Interviewer: The target is a resolvase helix-turn-helix domain-containing protein from Bacteria, and the binder is a 94-residue minibinder. How does the starting design sit?
Target sequence: MARISKAQLIKLQKKFKTDAAIGEQFGITRQAVHQLRKKYGIESSLADNPERNAEIAKLYEDGTSGTALAKKFKLSISQTYRIINEAKKAAKKSARKKK
Starting binder sequence: PPLTPVQLSDYIGMTFYEASQRLSPEAKEELDEVALNLIPRTLARIASEGIEFRADAEGRRTLAEFAEEEGGPEFENPDHRAEFIRALREVLLN

Co-folded model of the target and the binder:
């Protein structure tokens, strides 16, 4: 079985969105994909848990610091602020649609 | 107006996130491991000095200095620490 390179895994994550879906492509477990992604220093896809991401964005808008959210949801600081910034970007895009 | 403790915690965290985007993957991974301790340590350091922190030039300089001082014990790899401090200064001072 060919080894998945860092560049390949980044592409696969964009295409398939979840570690489980990637694992199905290569006949390996979701956990094996998770460990490989951690080995390469690649962040999980933000689409892996949309309900969590929406809750984080709501709590942040309601006044909870990103640091407290990272601790509560067991995410890195990088993942947490990435989720927050993506939510801001999406909200700004929706506001521009209105005349 | 000066930032509240919640606002300052968020400012430090957001600043660390922006710095993290300038790091090698290995340095970013170590920052992610230590940031949850380093952010509150930096906040506590600012508070212990009695500083009413403002997001102005003086406040940004103070934050860069205190994060550097508090970061020394937290990072195992001195090259990763150096990358982080350089990136943090770029975010705060430029």
């Amino acid at each position: 079985m060919a080894r998945i390179s860092k560049a390949q895994l980044i592409k696969l994550q964009k295409k398939f969105k979840t570690d489980a879906a990637i694992g199905e492509q290569f006949g390996i477990t979701r956990q094996a994909v998770h460990q490989l992604r951690k080995k390469y220093g690649i962040e999980s896809s933000l689409a892996d848990n949309p309900e969590r991401n929406a809750e984080i964005a709501k709590l942040y808008e309601d006044g909870t610091s990103g640091t407290a959210l990272a601790k509560k949801f067991k995410l890195s600081i990088s993942q947490t602020y990435r989720i927050i910034n993506e939510a801001k970007k999406a909200a700004k895009k929706s506001a521009r649609k209105k005349k | 107006p000066p930032l509240t403790p919640v606002q300052l915690s968020d400012y430090i965290g957001m600043t660390f996130y922006e710095a993290s985007q300038r790091l090698s993957p290995e340095a970013k991974e170590e920052l992610d491991e230590v940031a949850l301790n380093l952010i509150p340590r930096t906040l506590a350091r600012i508070a212990s000095e009695g500083i009413e922190f403002r997001a102005d030039a003086e406040g940004r300089r103070t934050l860069a200095e205190f994060a550097e001082e508090e970061g020394g014990p937290e990072f195992e790899n001195p090259d990763h620490r150096a990358e982080f401090i350089r990136a943090l200064r770029e975010v705060l001072l430029n």

Designer: It lays its first two helices against the target. On helix 1, the binder's Asp10 hydrogen-bonds to the target's Tyr60 and Tyr81 and to the backbone of Gly66, while Met14 and Tyr17 rest near Tyr81. On helix 2, the binder's Ala35, Leu36 and Ile39 gather around the target's Ile77, and Lys28 forms a salt bridge with Glu43. All of this, structures and binding outcomes alike, is computed; nothing here has been measured.

Interviewer: The first mutant pairs p.Glu29Asp with p.Asp32His. What is the predicted net effect on binding?

Designer: Both sites are on helix 2. Glu29 only grazes the target's Gly41. Asp32 sits against Ser76 and hydrogen-bonds to Ser78, though it is also close to Glu43, which carries the same charge. The predicted effect is a large net loss, so the starting design stays the best design so far. The model can't place this mutant with confidence, so there are no new contacts to read. Losing the acid at 32 may matter, but the pair doesn't isolate it.

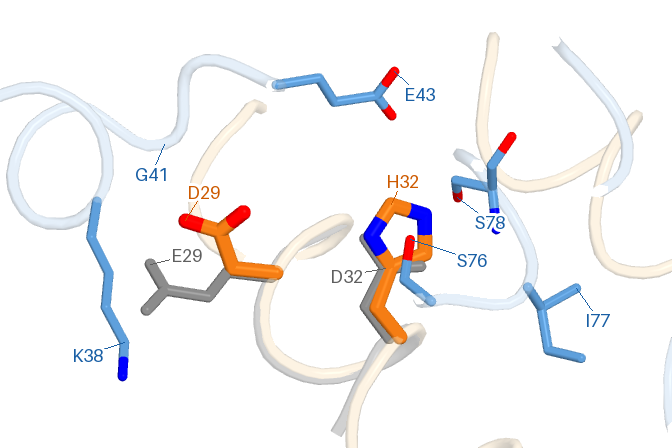
The swaps p.Asp32His and p.Glu29Asp laid onto the earlier pose, old side chains gray, new ones orange, and target residues including Glu43, Ser76 and Ser78 blue. In every panel, a dashed line is a polar contact in that particular model; the discussion ignores those that don't recur across predictions.

Interviewer: Next come p.Asp10Ser and p.Ser20Thr, together. Is that mutant predicted to bind more tightly?

Designer: Asp10 holds the hydrogen bonds to the target's Tyr60, Tyr81 and Gly66, and Ser20, also on helix 1, lies just within reach of Ser78. No; binding is predicted to be much weaker, and the mutant is dropped. Again no reliable placement emerges. Serine is smaller than aspartate and uncharged, which may cost the contacts at 10, but Thr20 could share the blame.

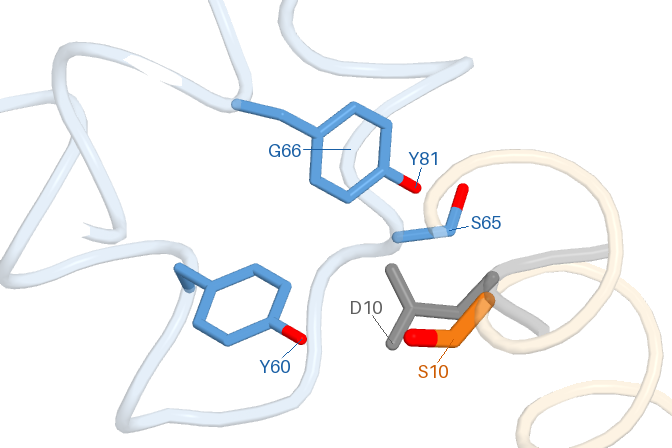
The swap p.Asp10Ser laid onto the earlier pose, near target residues Tyr60, Ser65, Gly66 and Tyr81.

Interviewer: Now a single swap, p.Met14Trp. Does it bring about stronger predicted binding?

Designer: Met14, on helix 1, touches only the target's Tyr81. Yes, stronger binding is predicted, and Trp14 is carried forward. The new side chain hydrogen-bonds to Tyr60 and spreads over Tyr81, Ile84, Asn85 and Lys88. The likely reason is size: a large aromatic ring covers more of this surface.

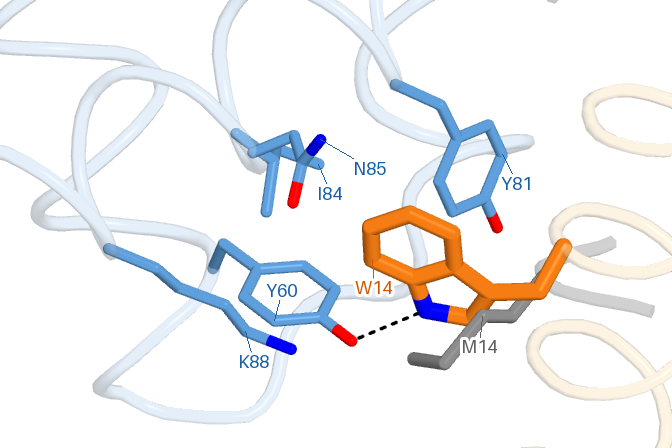
The swap p.Met14Trp, with target residues Tyr60, Tyr81, Ile84, Asn85 and Lys88.

Interviewer: Would p.Glu18Gln be a step backward?

Designer: Glu18 is on helix 1 but has no steady contact with the target. The prediction is more like standing still, so the best design so far doesn't change. Gln18 has no steady contact either, so removing the charge there probably has little to act on.

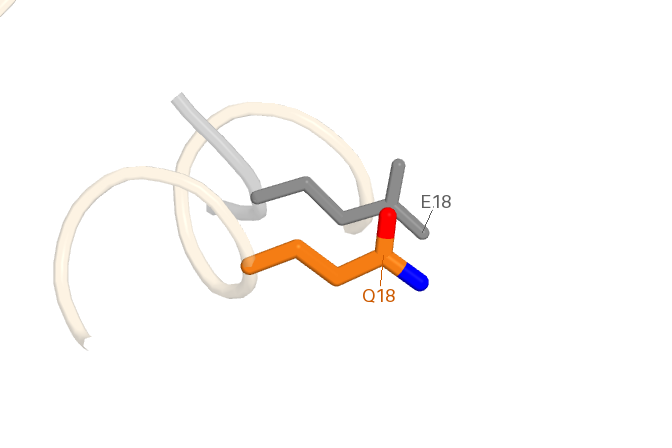
The swap p.Glu18Gln, with no target residue close enough to be drawn.

Interviewer: Back to position 10, with p.Asp10Trp. What outcome is expected?

Designer: Asp10 still hydrogen-bonds to the target's Tyr60, Tyr81 and the backbone of Gly66. Predicted binding is likely impaired, and Asp10 stays. Trp10 touches far more, from Tyr60 and Thr64 to Leu69 and Ile84, and bonds to the backbone of Thr64. But Asp10's own hydrogen bonds go, as does Trp14's to Tyr60. Perhaps bulk can't replace a small, charged group here.

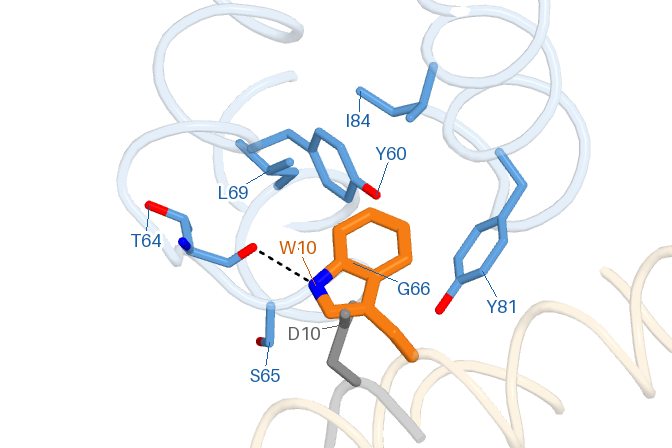
The swap p.Asp10Trp, with target residues including Tyr60, Thr64, Gly66, Leu69 and Tyr81.

Interviewer: And p.Tyr17Ala? What is it predicted to do to binding, on balance?

Designer: Tyr17, on helix 1, lies against the target's Ser78, Tyr81 and Arg82. A net loss is predicted, so the tyrosine is kept. Ala17 reaches only Tyr81. It is much smaller and has no ring, which probably explains the drop.

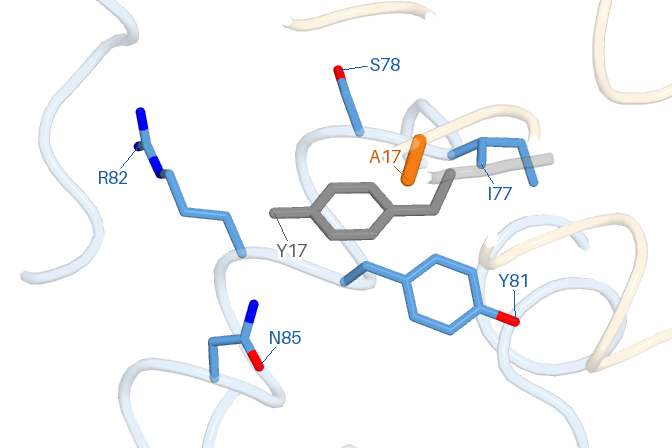
The swap p.Tyr17Ala, with target residues including Ser78, Tyr81 and Arg82.

Interviewer: The next mutant combines p.Glu33Gln and p.Leu36Met on helix 2. Is it a tighter predicted binder than the best design so far?

Designer: Glu33 has no steady contact, while Leu36 presses on the target's Ile77. Yes, tighter binding is predicted, and both swaps are carried forward. Met36 touches Ala70 and Lys71 as well as Ile77, and the binder's Ser9 gains a hydrogen bond to Thr67. The wider greasy contact may help, but the two swaps aren't separated, so neither earns the credit alone.

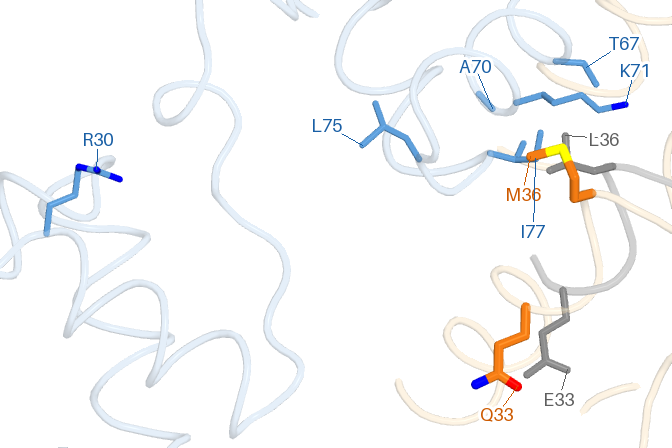
The swaps p.Leu36Met and p.Glu33Gln, with target residues including Thr67, Ala70, Lys71 and Ile77.

Interviewer: p.Asp10Glu with p.Trp14Phe: is that pair predicted to strengthen binding?

Designer: Asp10 holds its hydrogen bonds to the target's Tyr60, Tyr81 and Gly66, and Trp14 bonds to Tyr60 and covers Tyr81, Ile84, Asn85 and Lys88. No, binding is predicted to weaken greatly, and neither swap is kept. The model finds no placement it trusts. Both replacements look conservative, yet glutamate is longer than aspartate and phenylalanine smaller than tryptophan. Either change could be at fault.

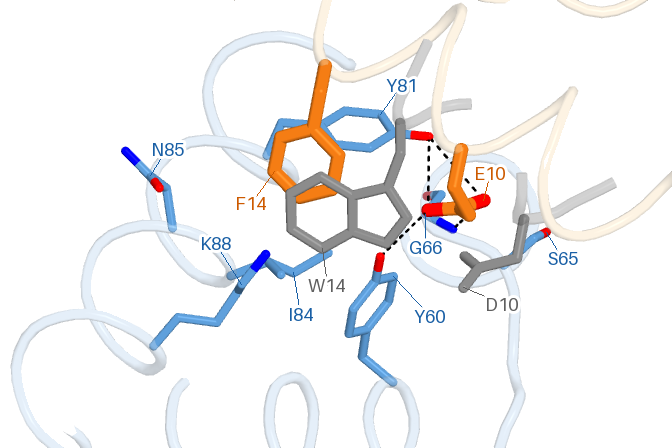
The swaps p.Trp14Phe and p.Asp10Glu, with target residues including Tyr60, Gly66, Tyr81 and Lys88.

Interviewer: Would p.Trp14Arg, alone, be a step backward?

Designer: Trp14 has that same broad contact, from the target's Tyr60 to Lys88. Yes, binding is predicted to worsen, and Trp14 stays. Arg14 keeps only Tyr81. Losing the aromatic surface is a plausible cause.

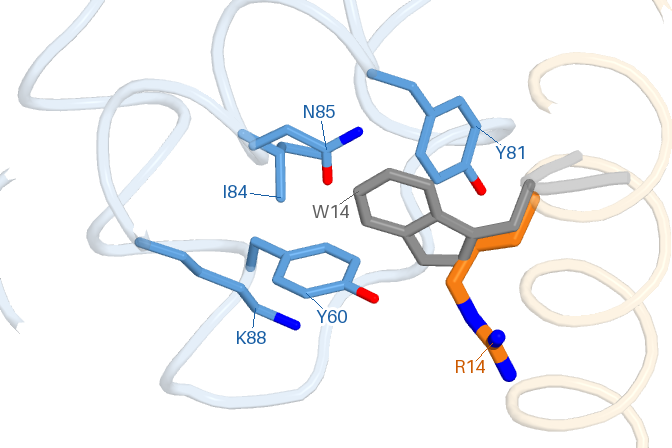
The swap p.Trp14Arg, with target residues Tyr60, Tyr81, Ile84, Asn85 and Lys88.

Interviewer: What is expected of p.Trp14Leu, at the same site?

Designer: The same tryptophan contacts are at stake. Predicted binding is likely impaired, and by a wide margin, so this mutant is rejected too. Leu14 also keeps only the target's Tyr81, and the binder's Ser9 loses its hydrogen bond to Thr67. Leucine is greasy but smaller and not aromatic. The contacts don't clearly explain why it fares worse than arginine.

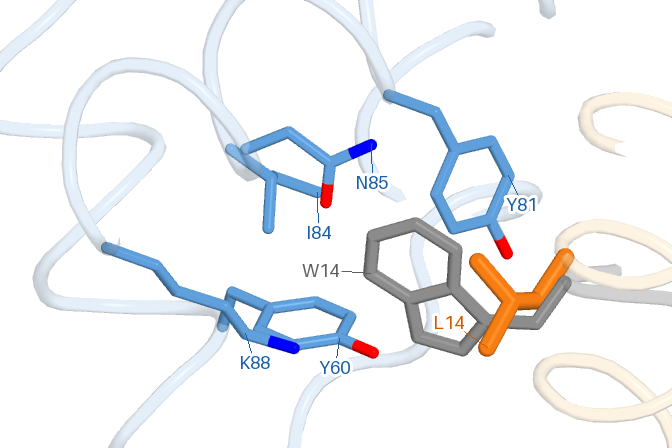
The swap p.Trp14Leu, with target residues Tyr60, Tyr81, Ile84, Asn85 and Lys88.

Interviewer: Then p.Asp32Gln and p.Ile39Thr together. What is the predicted net effect?

Designer: Asp32 rests on the target's Ser76 and hydrogen-bonds to Ser78; Ile39 sits against Ile77. A large net loss is predicted, and both original residues remain. The whole binder shifts. Gln32 is left with a faint brush against Ser76, Thr39 has no steady contact, and Ala35 also loses Ile77, though the binder's Phe16 now reaches it. Losing charge at 32 and greasy surface at 39 may both contribute; the pair can't say which matters more.

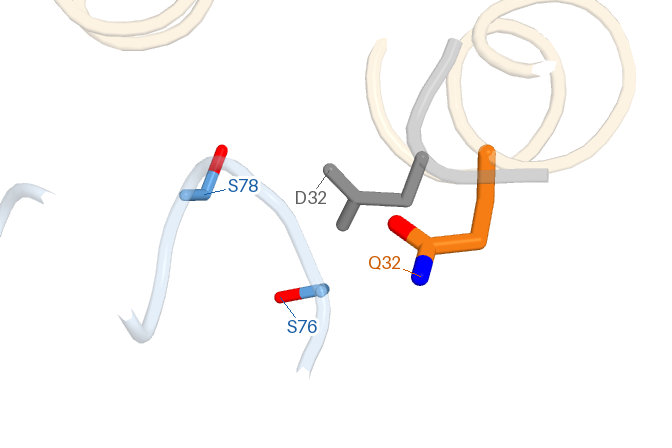
The swap p.Asp32Gln, with target residues Ser76 and Ser78.

Interviewer: Now p.Met36Leu with p.Pro40Asp. Is this mutant expected to be the tighter binder?

Designer: Met36 touches the target's Ala70, Lys71 and Ile77. Pro40, further along helix 2, has no steady contact. Yes, tighter binding is predicted, and both swaps are carried forward. Leu36 keeps all three contacts, Asp40 forms a salt bridge with Lys71, and the binder's Ser20 gains a hydrogen bond to Ser78. Opposite charges meeting at 40 is an attractive explanation, though this pair alone doesn't prove it.

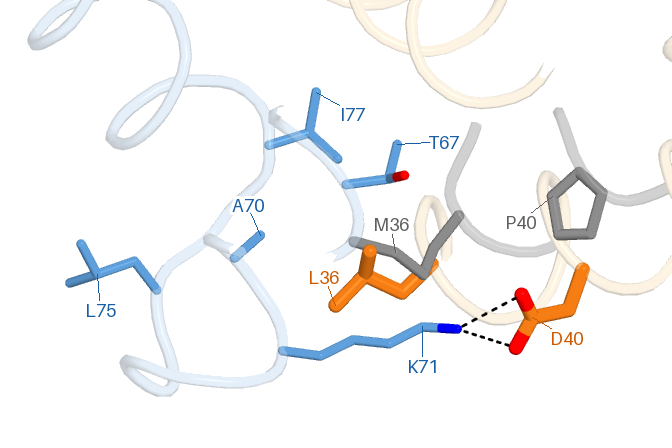
The swaps p.Met36Leu and p.Pro40Asp, with target residues including Ala70, Lys71 and Ile77.

Interviewer: Does p.Asp40Leu bring about stronger predicted binding?

Designer: Asp40 holds that salt bridge with the target's Lys71. No, binding is predicted to weaken, so Asp40 stays. Leu40 finds no steady contact, and Ser20 loses its bond to Ser78, despite new hydrogen bonds from the binder's Ser9 to Ser65 and Lys28 to Ser78. An uncharged side chain can't pair with the lysine, which probably matters.

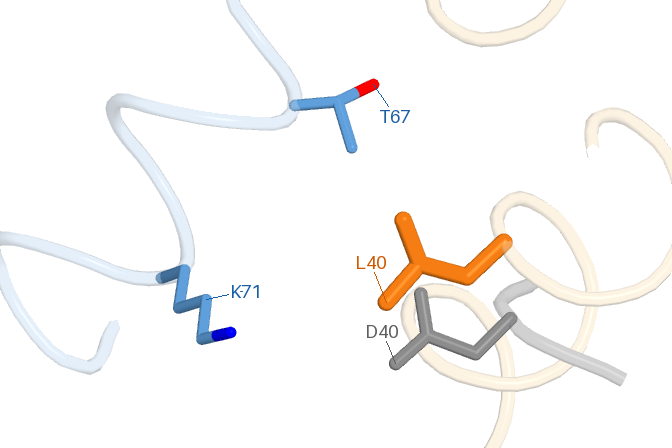
The swap p.Asp40Leu, with target residues Thr67 and Lys71.

Interviewer: p.Trp14Arg returns, this time with p.Glu18Gln. A step backward?

Designer: Trp14 now bonds to the target's Tyr60 and covers Tyr81, Ile84 and Asn85; Glu18 still has no steady contact. More like standing still, by the prediction, so the best design so far is unchanged. Arg14 keeps only Tyr81 and Gln18 touches nothing steadily. Ser9 gains a hydrogen bond to Ser65, but Ser20 loses its own to Ser78. The contacts don't explain why arginine costs so little here.

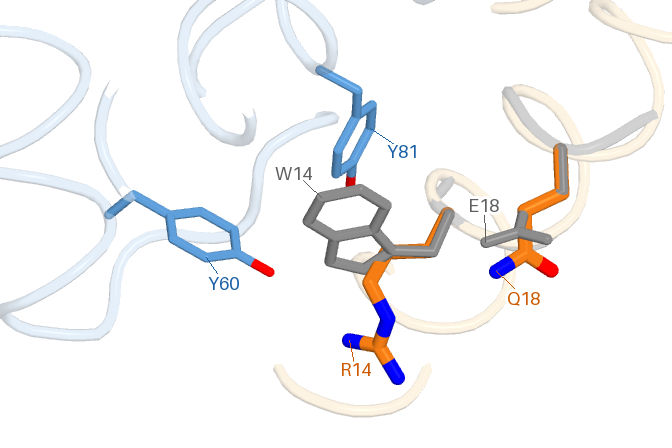
The swaps p.Trp14Arg and p.Glu18Gln, with the old binder laid onto the new pose and target residues Tyr60 and Tyr81.

Interviewer: And p.Trp14Arg with p.Arg81Phe, on the binder's own helix 4? What is the expected outcome?

Designer: Trp14's contacts are as just described, and the binder's Arg81 has no steady contact with the target. Predicted binding is likely comparable, so nothing is carried forward. Arg14 again keeps only the target's Tyr81, Phe81 touches nothing steadily, and the binder's Tyr17 loses Arg82. Ser9 again gains Ser65, which might offset some of the loss, but that is uncertain.

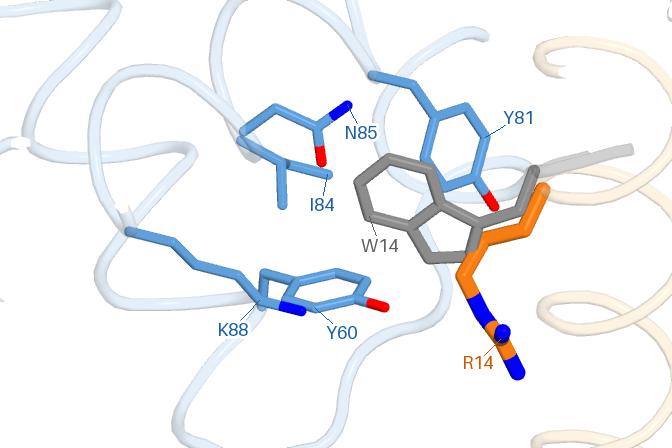
The swap p.Trp14Arg, with target residues Tyr60, Tyr81, Ile84, Asn85 and Lys88.

Interviewer: How is binding predicted to change, on balance, with p.Ser20Pro and p.Pro25Ser?

Designer: Ser20 hydrogen-bonds to the target's Ser78, and Pro25, on helix 2, only skims Gly41. A net loss is predicted, and the mutant is set aside. Neither new residue has a steady contact, and Lys28 loses its salt bridge with Glu43. Proline's side chain can't hydrogen-bond as serine's can, a likely factor, though the swaps aren't separated.

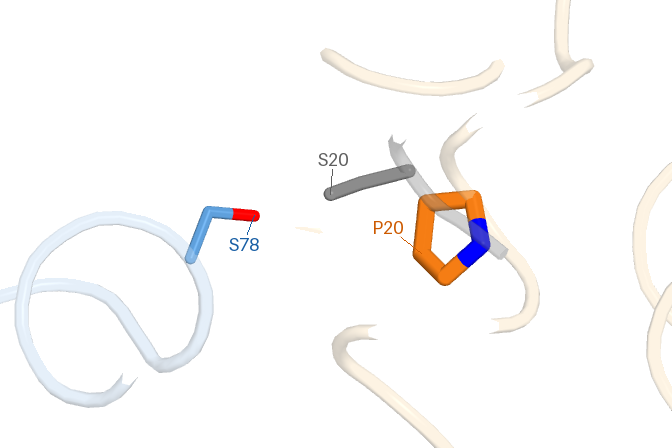
The swap p.Ser20Pro, with target residue Ser78.

Interviewer: With p.Lys28Leu, is predicted binding any tighter?

Designer: Lys28, on helix 2, forms the salt bridge with the target's Glu43. No, binding is predicted to be essentially unchanged, and Lys28 stays. Leu28 loses that bridge and barely reaches Ser78, while Asp10's backbone hydrogen bond to Tyr81 disappears. The salt bridge probably contributes little overall.

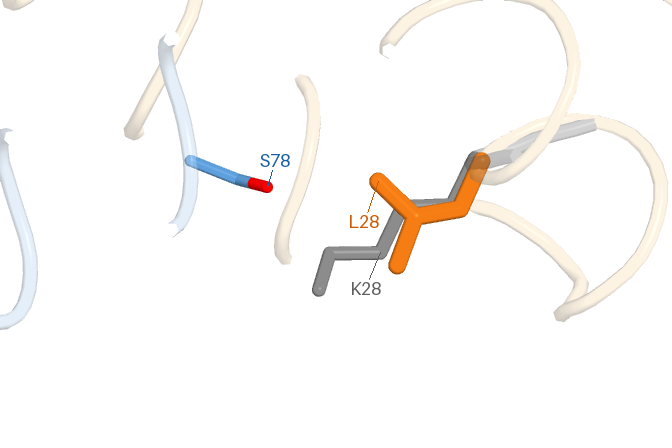
The swap p.Lys28Leu, with the old binder laid onto the new pose and target residue Ser78.

Interviewer: Does pairing p.Trp14Glu with p.Lys28Val give stronger predicted binding?

Designer: Trp14 covers the target's Tyr81, Ile84 and Asn85 and bonds to Tyr60; Lys28 pairs with Glu43. No, binding is predicted to weaken, and both originals stay. Glu14 keeps Tyr81 and forms a salt bridge with Lys88, Val28 scarcely meets Ser78, and Ser20 loses its bond there. The new charge pair may not make up for the lost aromatic surface, but the swaps came together.

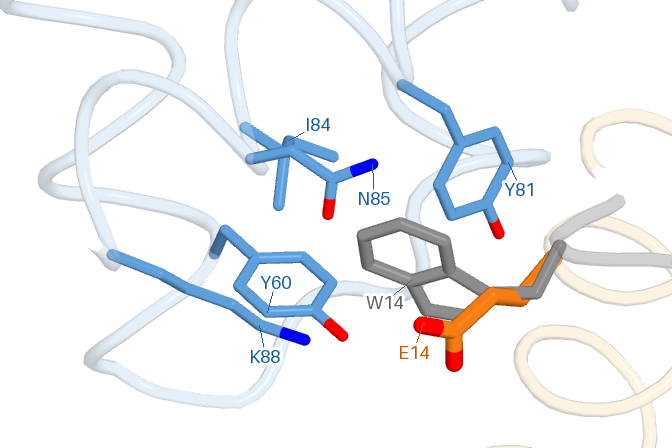
The swap p.Trp14Glu, with target residues Tyr60, Tyr81, Ile84, Asn85 and Lys88.

Interviewer: And p.Glu18Gln by itself, in this newer background: would it set the binder back?

Designer: Glu18 still has no steady contact. It should neither set it back nor move it on; predicted binding is about the same, and Glu18 stays. Gln18 touches nothing steadily either, which fits a site away from the interface.

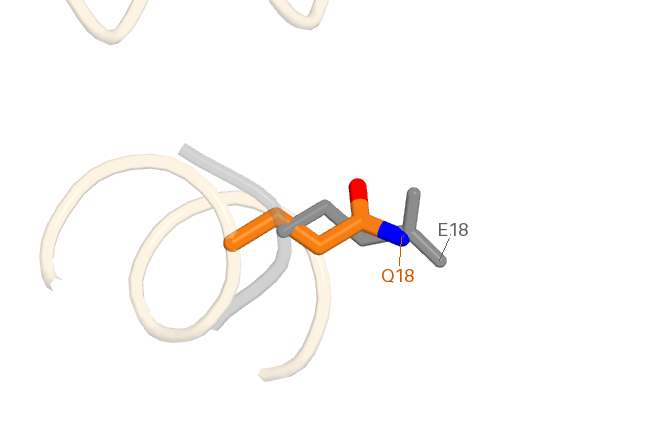
The swap p.Glu18Gln, with no target residue close enough to be drawn.

Interviewer: So which design comes out best overall?

Designer: The mutant that brought in Leu36 and Asp40. It differs from the start by Trp14, Gln33 and Asp40, since position 36 is back to its original leucine. It is predicted to bind far better than the start, with a confidently modelled interface.
Final binder sequence: PPLTPVQLSDYIGWTFYEASQRLSPEAKEELDQVALNLIDRTLARIASEGIEFRADAEGRRTLAEFAEEEGGPEFENPDHRAEFIRALREVLLN

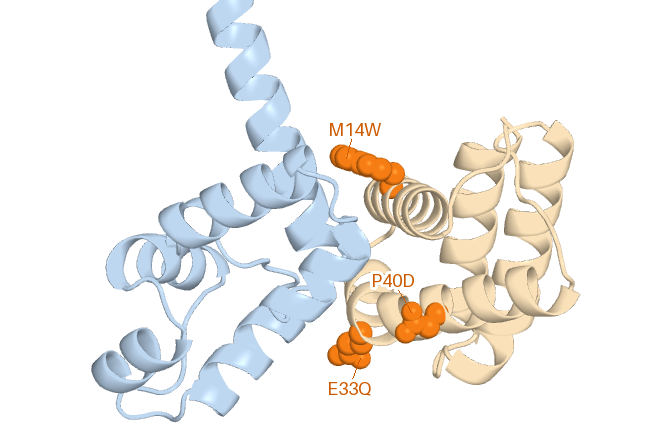
The whole final complex, target pale blue and binder pale orange, with the side chains that differ from the start as orange spheres.

Interviewer: What does this target want from a binder?

Designer: The predictions favor a small acid at 10, facing the target's Tyr60, Gly66 and Tyr81. Tryptophan there is predicted to be worse on its own, and serine and glutamate fare badly, though only in pairs. At 14 they favor a large aromatic, tryptophan, over methionine or leucine. Arginine is less clear: alone in an earlier background it is predicted to hurt, but beside other swaps later it is roughly neutral. At 17, they favor keeping the tyrosine's bulk.

On helix 2, aspartate suits 32, near Ser76 and Ser78, with the caution that both replacements there came in pairs. Around Ile77, 36 accepts leucine or methionine, and 39 probably wants a greasy side chain too. An acid at 40 can meet Lys71, and leucine there is predicted to be worse. Serine at 20 looks useful, again from paired evidence.

Positions 18 and 28 look tolerant: glutamine at 18 and leucine at 28 change the predictions little. What to avoid, by the same predictions, is trading Asp10's hydrogen bonds for bulk, shrinking Tyr17, or taking the charge off 40. More contacts, or one new salt bridge, don't guarantee a better predicted binder.